Side-chain replacements in a nanobody against a DUF1722 protein

The target was a DUF1722 domain-containing protein from Bacillaceae.

Target sequence: MKKETELLWASEKYSVMAKGYNFYKDIQGKMREARSAEDYYEIQRLIADYKQKPYDKKALINTLEHVWGYFKKEAEENDKKHFFSLLNELKELEVVEMDDIPYEMKLFLHYLLQKYPSDFLNQSTFIKK

Starting nanobody, numbered sequentially along the chain: EVQLVESGGGLVQPGGSLRLSCAASDYTSSIAVMGWYRQAPGKGREFVAAIFRSGYTDYADSVKGRFTISRDNSKNTVYLQMNSLRAEDTAVYYCAAFTYEILPFTYWGQGTQVTVSS

Structure prediction before any mutation:
């Protein structure tokens, strides 16, 4: 149960973070204190519940910057310019919440993963779903 | 399913030009990214160029300034204009397409041979 929950959390951490940093911290704290099978079942339920929420725009932007960190060492200047152009477009949207990552940003992240593979990001539902 | 049909390969002298074309046959899906990879004998496949439906383009450093990628979205066709060709450009060139709806990337053409020789 512990190992299964750890693997789930690793794959879902950015999906949850993009919904709200407080949700991410909640799960992180519960993972640190978990002992019983019931503790781990509760964590799995909370992850599922948090994932159903809309993206919080500020949290999504922060999460995208974290994800960019996986590419920045190898990325060419043109990749960096395009990523931050798309991020700026997102920042300028007059919304607080959104149902999806903007199409062009999600497309570009998938392109970057093909160009600069990352085992961690390939397992992340934030990117792959 | 996307099928890719490549054309335009051939034999040219150093300094010459070729234009590759690749047409996608699936008209029910919007292809988000099209591009070219190449493979020289005894080497791995390498990225050459890509173009997004939005118009964003990307090039390998080895071809910048000599190759130009373009696309005709109404025909789902990508073109690679190759100028100032060099012996090291000799390779099989593969068209690639990236459809977003289900999975990242995986449609490939059959390849077209480009040979640069004096």
């Amino acid at each position: 149960m512990k190992k299964e929950t750890e693997l789930l959390w690793a794959s879902e951490k950015y999906s949850v973070m993009a919904k709200g940093y407080n949700f991410y911290k909640d799960i992180q704290g519960k993972m640190r204190e978990a002992r019983s099978a019931e503790d781990y079942y509760e964590i799995q339920r909370l992850i599922a519940d948090y994932k159903q929420k809309p993206y919080d725009k500020k949290a999504l932007i922060n999460t995208l910057e974290h994800v960019w960190g996986y590419f920045k060492k190898e990325a060419e200047e043109n990749d960096k310019k395009h990523f931050f152009s798309l991020l700026n477009e997102l920042k300028e949207l007059e919304v607080v919440e959104m149902d999806d990552i903007p199409y062009e940003m999600k497309l570009f992240l998938h392109y970057l993963l093909q160009k600069y593979p990352s085992d961690f990001l390939n397992q992340s539902t934030f990117i792959k779903k | 399913e996307v099928q890719l049909v490549e054309s335009g390969g051939g034999l040219v002298q150093p300094g010459g030009s070729l234009r590759l074309s690749c047409a996608a046959s699936d008209y029910t899906s919007s292809i988000a990214v099209m591009g070219w990879y190449r493979q020289a004998p005894g080497k791995g496949r390498e990225f050459v160029a890509a173009i997004f439906r939005s118009g964003y383009t990307d090039y390998a450093d080895s071809v910048k300034g000599r190759f130009t990628i373009s696309r005709d979205n109404s025909k789902n066709t990508v073109y690679l204009q190759m100028n100032s060709l060099r012996a090291e450009d000799t390779a099989v060139y593969y068209c690639a397409a990236f459809t977003y709806e289900i999975l990242p990337f995986t449609y490939w053409g059959q390849g077209t041979q480009v040979t640069v020789s004096s």

All structures and binding changes here were computed, not measured.

The first variant was F52I/S54N/Y56L, in CDR2. Binder F52 lay against target L107, F108 and Y111, while S54 grazed target E104. Y56 hydrogen-bonded to target N78 and touched H82 and F108. In the prediction, the change seemed to hurt badly. No reliable binding arrangement emerged, possibly because two aromatic rings were lost together, and the start remained the working design.

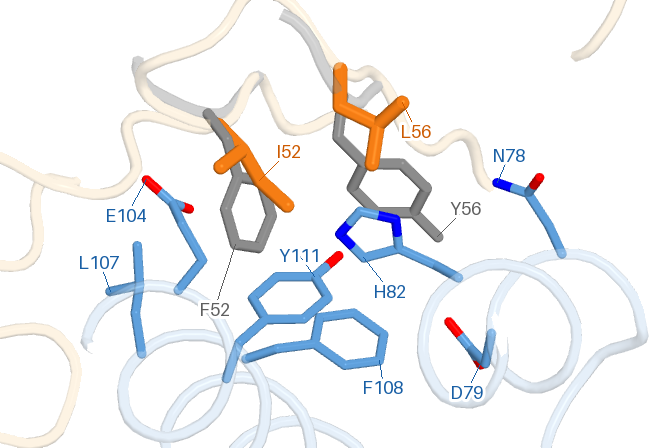
F52I and Y56L overlaid near target N78, L107, F108 and Y111, with old side chains gray, new ones orange and target residues blue. Only one of the repeated predictions is pictured each time, with dashes for its possible hydrogen bonds; a bond that most other predictions lack is treated as absent in the text.

Next came Y56H/D58N/Y100R. Besides Y56, this altered D58, which hydrogen-bonded to target Y111 and formed a salt bridge with K115, and CDR3 residue Y100, which rested on target Y103, K106 and L107. This binder was expected to bind far less avidly than the working design. It could not be placed with confidence, and no single replacement could be blamed.

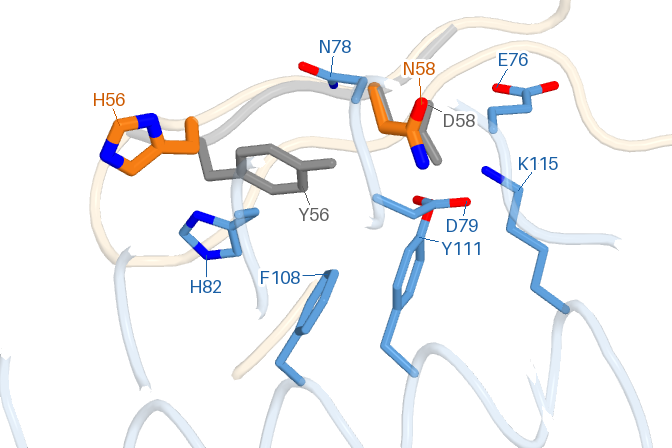
D58N and Y56H overlaid near target N78, Y111 and K115.

F52L changed only the ring facing target L107, F108 and Y111. It appeared to impair predicted binding severely, leaving no dependable pose. Leucine is also hydrophobic, so this helical patch probably needed the size or flat shape of phenylalanine.

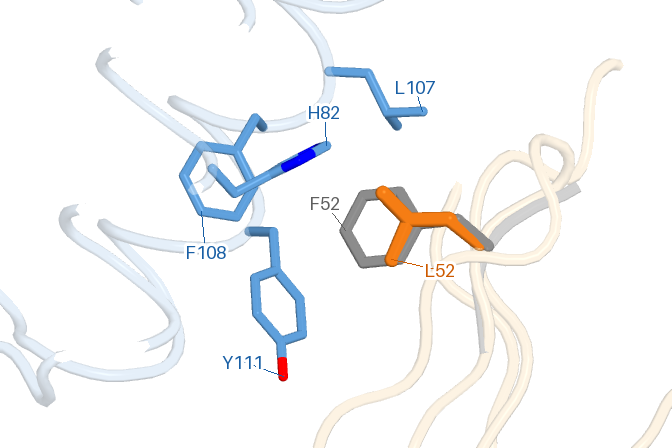
F52L overlaid near target L107, F108 and Y111.

Y59W enlarged a CDR2 residue that only brushed target E76. The change seemed to help in the model and joined the working design. The tryptophan made just glancing contact with target E76 and N78, too little to explain the gain.

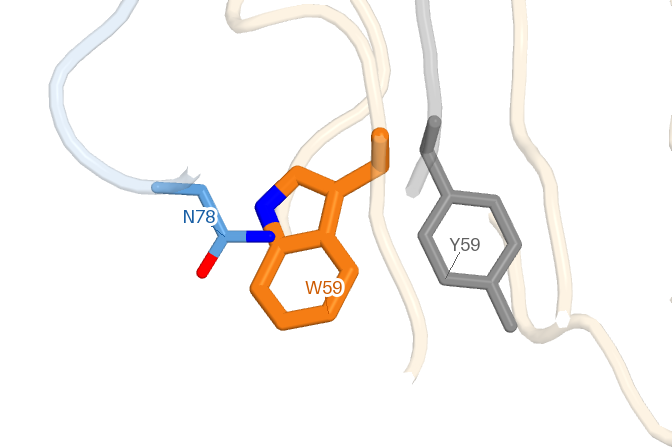
Y59W beside target N78.

F52S put a small polar group in place of the ring on target L107, F108 and Y111. The resulting binder was predicted to bind much less avidly than the working design. Its placement was uncertain, and serine presumably could not cover the hydrophobic patch.

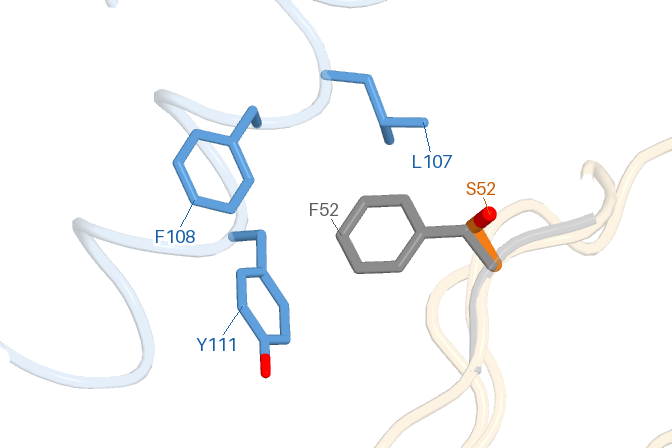
F52S superimposed beside target L107, F108 and Y111.

A32R/F98I/P104F spanned CDR1 and CDR3. A32 had touched target L107, F98 target L107, H110 and Q114, and P104 target H110. The combination appeared to improve computed binding and was carried forward. R32 hydrogen-bonded to target Y103 while retaining contact with L107, I98 met target Y111 and Q114, and F104 spread over target Y103, K106, L107 and H110. Binder Y37 also reached target Q114 and K115. Broader coverage of this helix may have contributed, though the replacements were not tested separately.

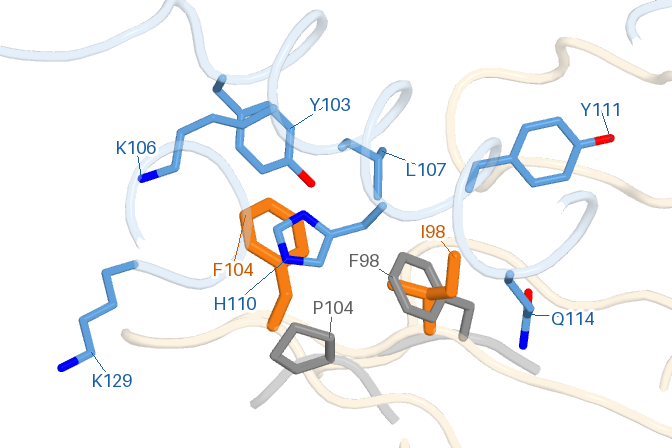
F98I and P104F with target Y103, L107, H110, Y111 and Q114.

R32Y/W59N/A97Q replaced the arginine bonded to target Y103, the peripheral tryptophan, and a CDR3 alanine that skimmed target Q114. The change seemed to hurt modelled binding greatly and was dropped. Y32 still touched target Y103 and L107 but lacked the hydrogen bond, N59 only grazed target E76, and Q97 found no lasting contact. Binder D58 also lost a hydrogen bond to target N78 and came near the like-charged E76. Several small penalties may have added up.

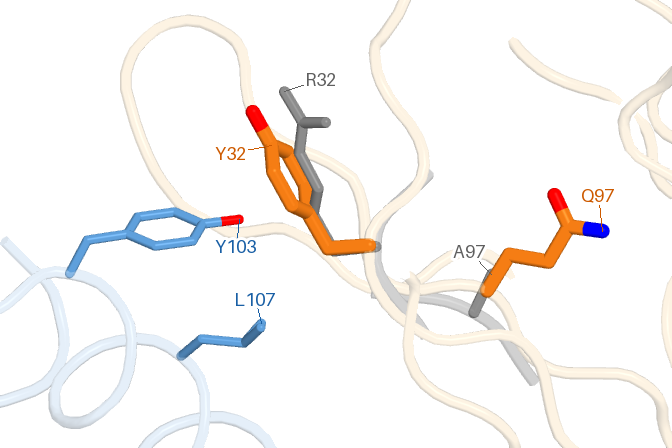
R32Y and A97Q with target Y103 and L107.

A50T/Y56L/D58R fell within CDR2. In the working design, A50 touched target Y111, Y56 touched target H82, and D58 bonded to target N78, Y111 and K115. This binder was expected to hold the target far less avidly, and no convincing complex emerged. Arginine could have turned the attraction to target K115 into repulsion, although losing the ring at 56 or crowding position 50 might also have mattered.

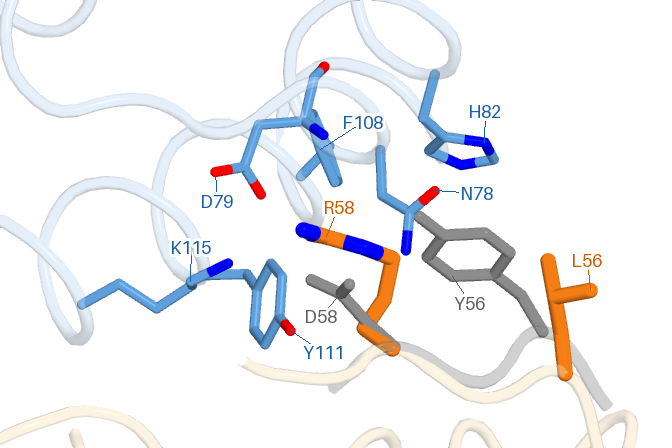
D58R and Y56L overlaid near target H82, Y111 and K115.

Y100K/I102G/L103F altered CDR3, where Y100 leaned on target Y103 and neither I102 nor L103 made a consistent contact. It appeared to improve predicted binding and became the working design. The pose shifted, with binder F103 covering target Y103, K106, L107 and H110. The G102 backbone hydrogen-bonded to target Y103, which K100 only brushed. R32 exchanged its hydrogen bond for a salt bridge with target E104, and S54 gained a hydrogen bond to target H82. The flexibility of glycine may have helped the new ring settle against the helix.

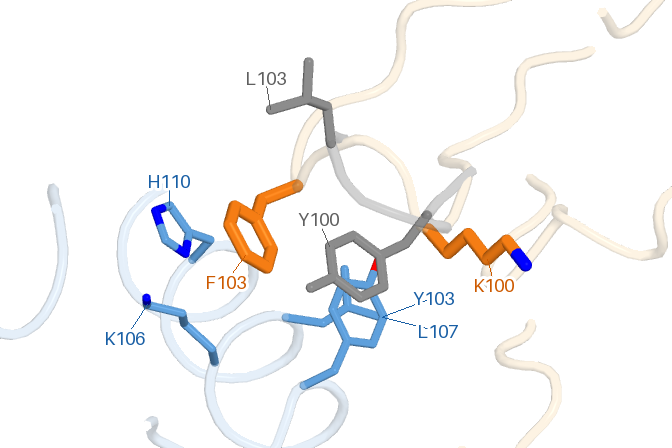
L103F and Y100K near target Y103, K106, L107 and H110, with the old binder overlaid.

T57I replaced a CDR2 residue whose backbone hydrogen-bonded to target N78. The change seemed to do essentially nothing in the prediction, so threonine stayed. Isoleucine made the same bond, probably because a main-chain interaction depends little on the side chain.

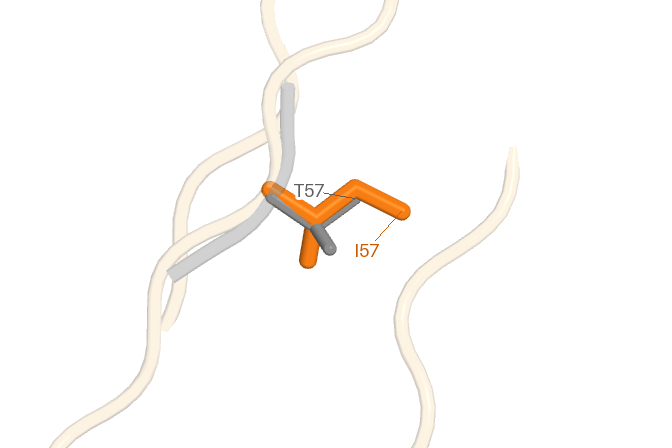
The T57I replacement in close-up.

F103G removed the binder ring lying across target Y103, K106, L107 and H110. This variant was predicted to bind less avidly than the working design. Glycine made no stable contact and the pose shifted. R32 lost its salt bridge and regained its hydrogen bond to target Y103, while S54 lost its bond to target H82. This single replacement suggested that F103 both supplied packing and helped position the other loops.

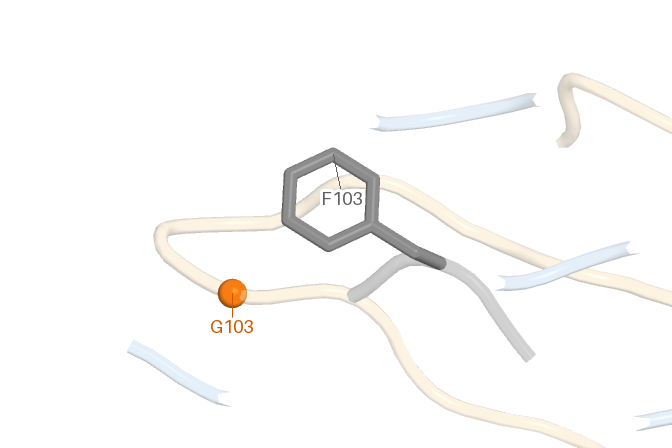
F103G, with the old binder overlaid on the new pose.

Y56S shortened a tyrosine that by now contacted target N78, D79, H82, F108 and Y111 and hydrogen-bonded to D79 and K115. It appeared to impair computed binding sharply, and the binder had no trustworthy placement. Serine has a hydroxyl too, but probably lacked the reach and surface to join those polar and aromatic partners.

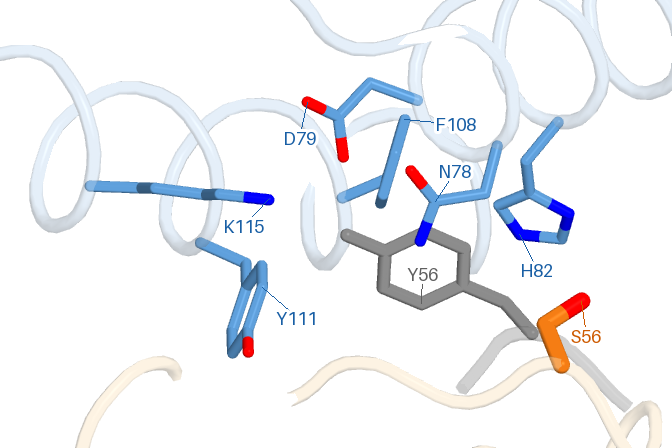
Y56S overlaid near target D79, H82, F108, Y111 and K115.

F52Y/Y56H/F104L changed the two CDR2 rings sharing target F108 and Y111, plus F104, now resting on target H110 and Q114. The change seemed to hurt heavily in the model, which found no reliable pose. An extra hydroxyl at 52 may have suited the hydrophobic patch poorly, but its effect could not be separated from the other two.

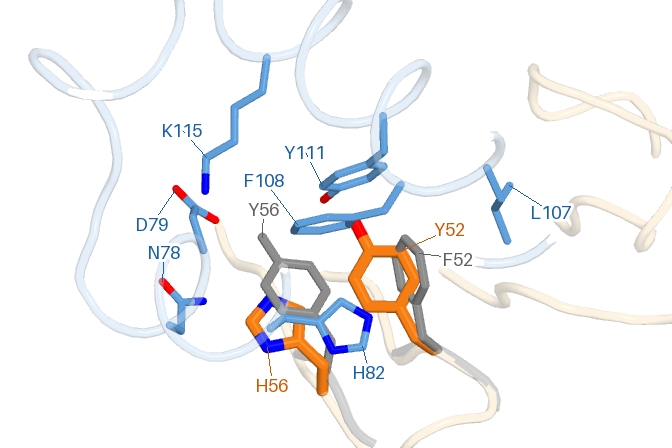
Y56H and F52Y overlaid near target H82, L107, F108 and Y111.

Y56R/I98P/F103Y replaced the same CDR2 tyrosine, the isoleucine on target L107, and the ring spanning target Y103 to H110. This binder was expected to bind far less avidly than the working design. It adopted a different pose, with R56 merely skimming target H82, L107, F108 and Y111, and P98 touching target Y103. The new binder tyrosine met target L93 and made a backbone-to-backbone hydrogen bond with target Y103. Losing Y56 may have been enough, though proline could also have reshaped CDR3.

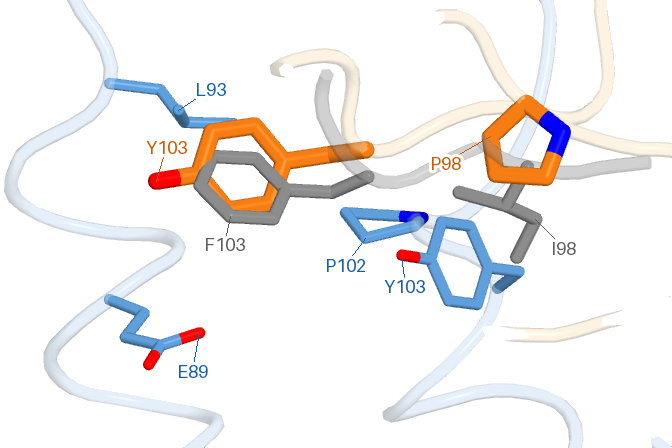
F103Y and I98P near target L93 and Y103, with the old binder overlaid.

S54L/I98T/F104K altered the serine bonded to target H82 and the CDR3 residues lying on target L107, H110 and Q114. It appeared to impair predicted binding greatly and was not kept. In a shifted pose, L54 only grazed target H82, T98 had no persistent partner, and K104 scarcely reached target Y103. Binder F52 also lost target Y111. Reduced hydrophobic packing and the missing hydrogen bond plausibly outweighed a new salt bridge from R32 to target E89.

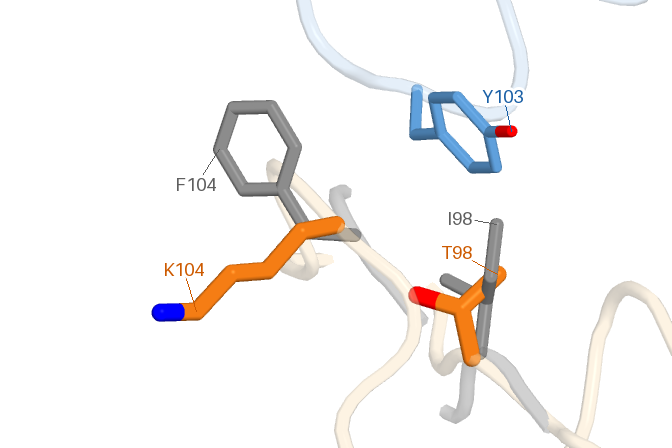
F104K and I98T near target Y103, with the old binder overlaid.

The best design overall carried A32R/Y59W/F98I/Y100K/I102G/L103F/P104F. It was predicted to bind far better than the start, through a confidently modelled interface.

Final sequence: EVQLVESGGGLVQPGGSLRLSCAASDYTSSIRVMGWYRQAPGKGREFVAAIFRSGYTDWADSVKGRFTISRDNSKNTVYLQMNSLRAEDTAVYYCAAITKEGFFFTYWGQGTQVTVSS

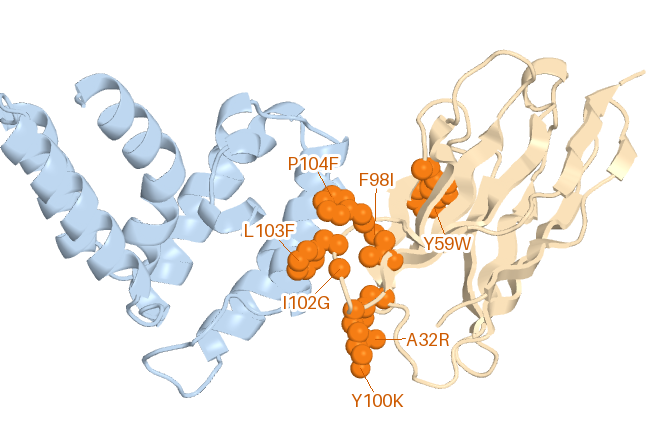
The final complex, with the target pale blue, the binder pale orange and side chains that differ from the start as orange spheres.

The predictions favored aromatic side chains laid against this target's helices. In CDR2, that meant phenylalanine at 52 for target L107, F108 and Y111, and tyrosine at 56 to combine packing with hydrogen bonds to target D79 and K115. In CDR3, it meant phenylalanine at 103 across target Y103, K106, L107 and H110. Tryptophan at 59 was also favored, without a clear structural reason.

Support for other binder positions came only from grouped replacements: hydrophobic I98 and F104 along the helix, glycine at 102, R32 opposite target E104, S54 beside target H82, and D58 opposite target K115. Position 57 bonded through its backbone and tolerated isoleucine. The predictions argued most clearly against removing the rings at 52, 56 and 103, and more tentatively against giving up the negative charge at 58 or making 98 and 104 polar.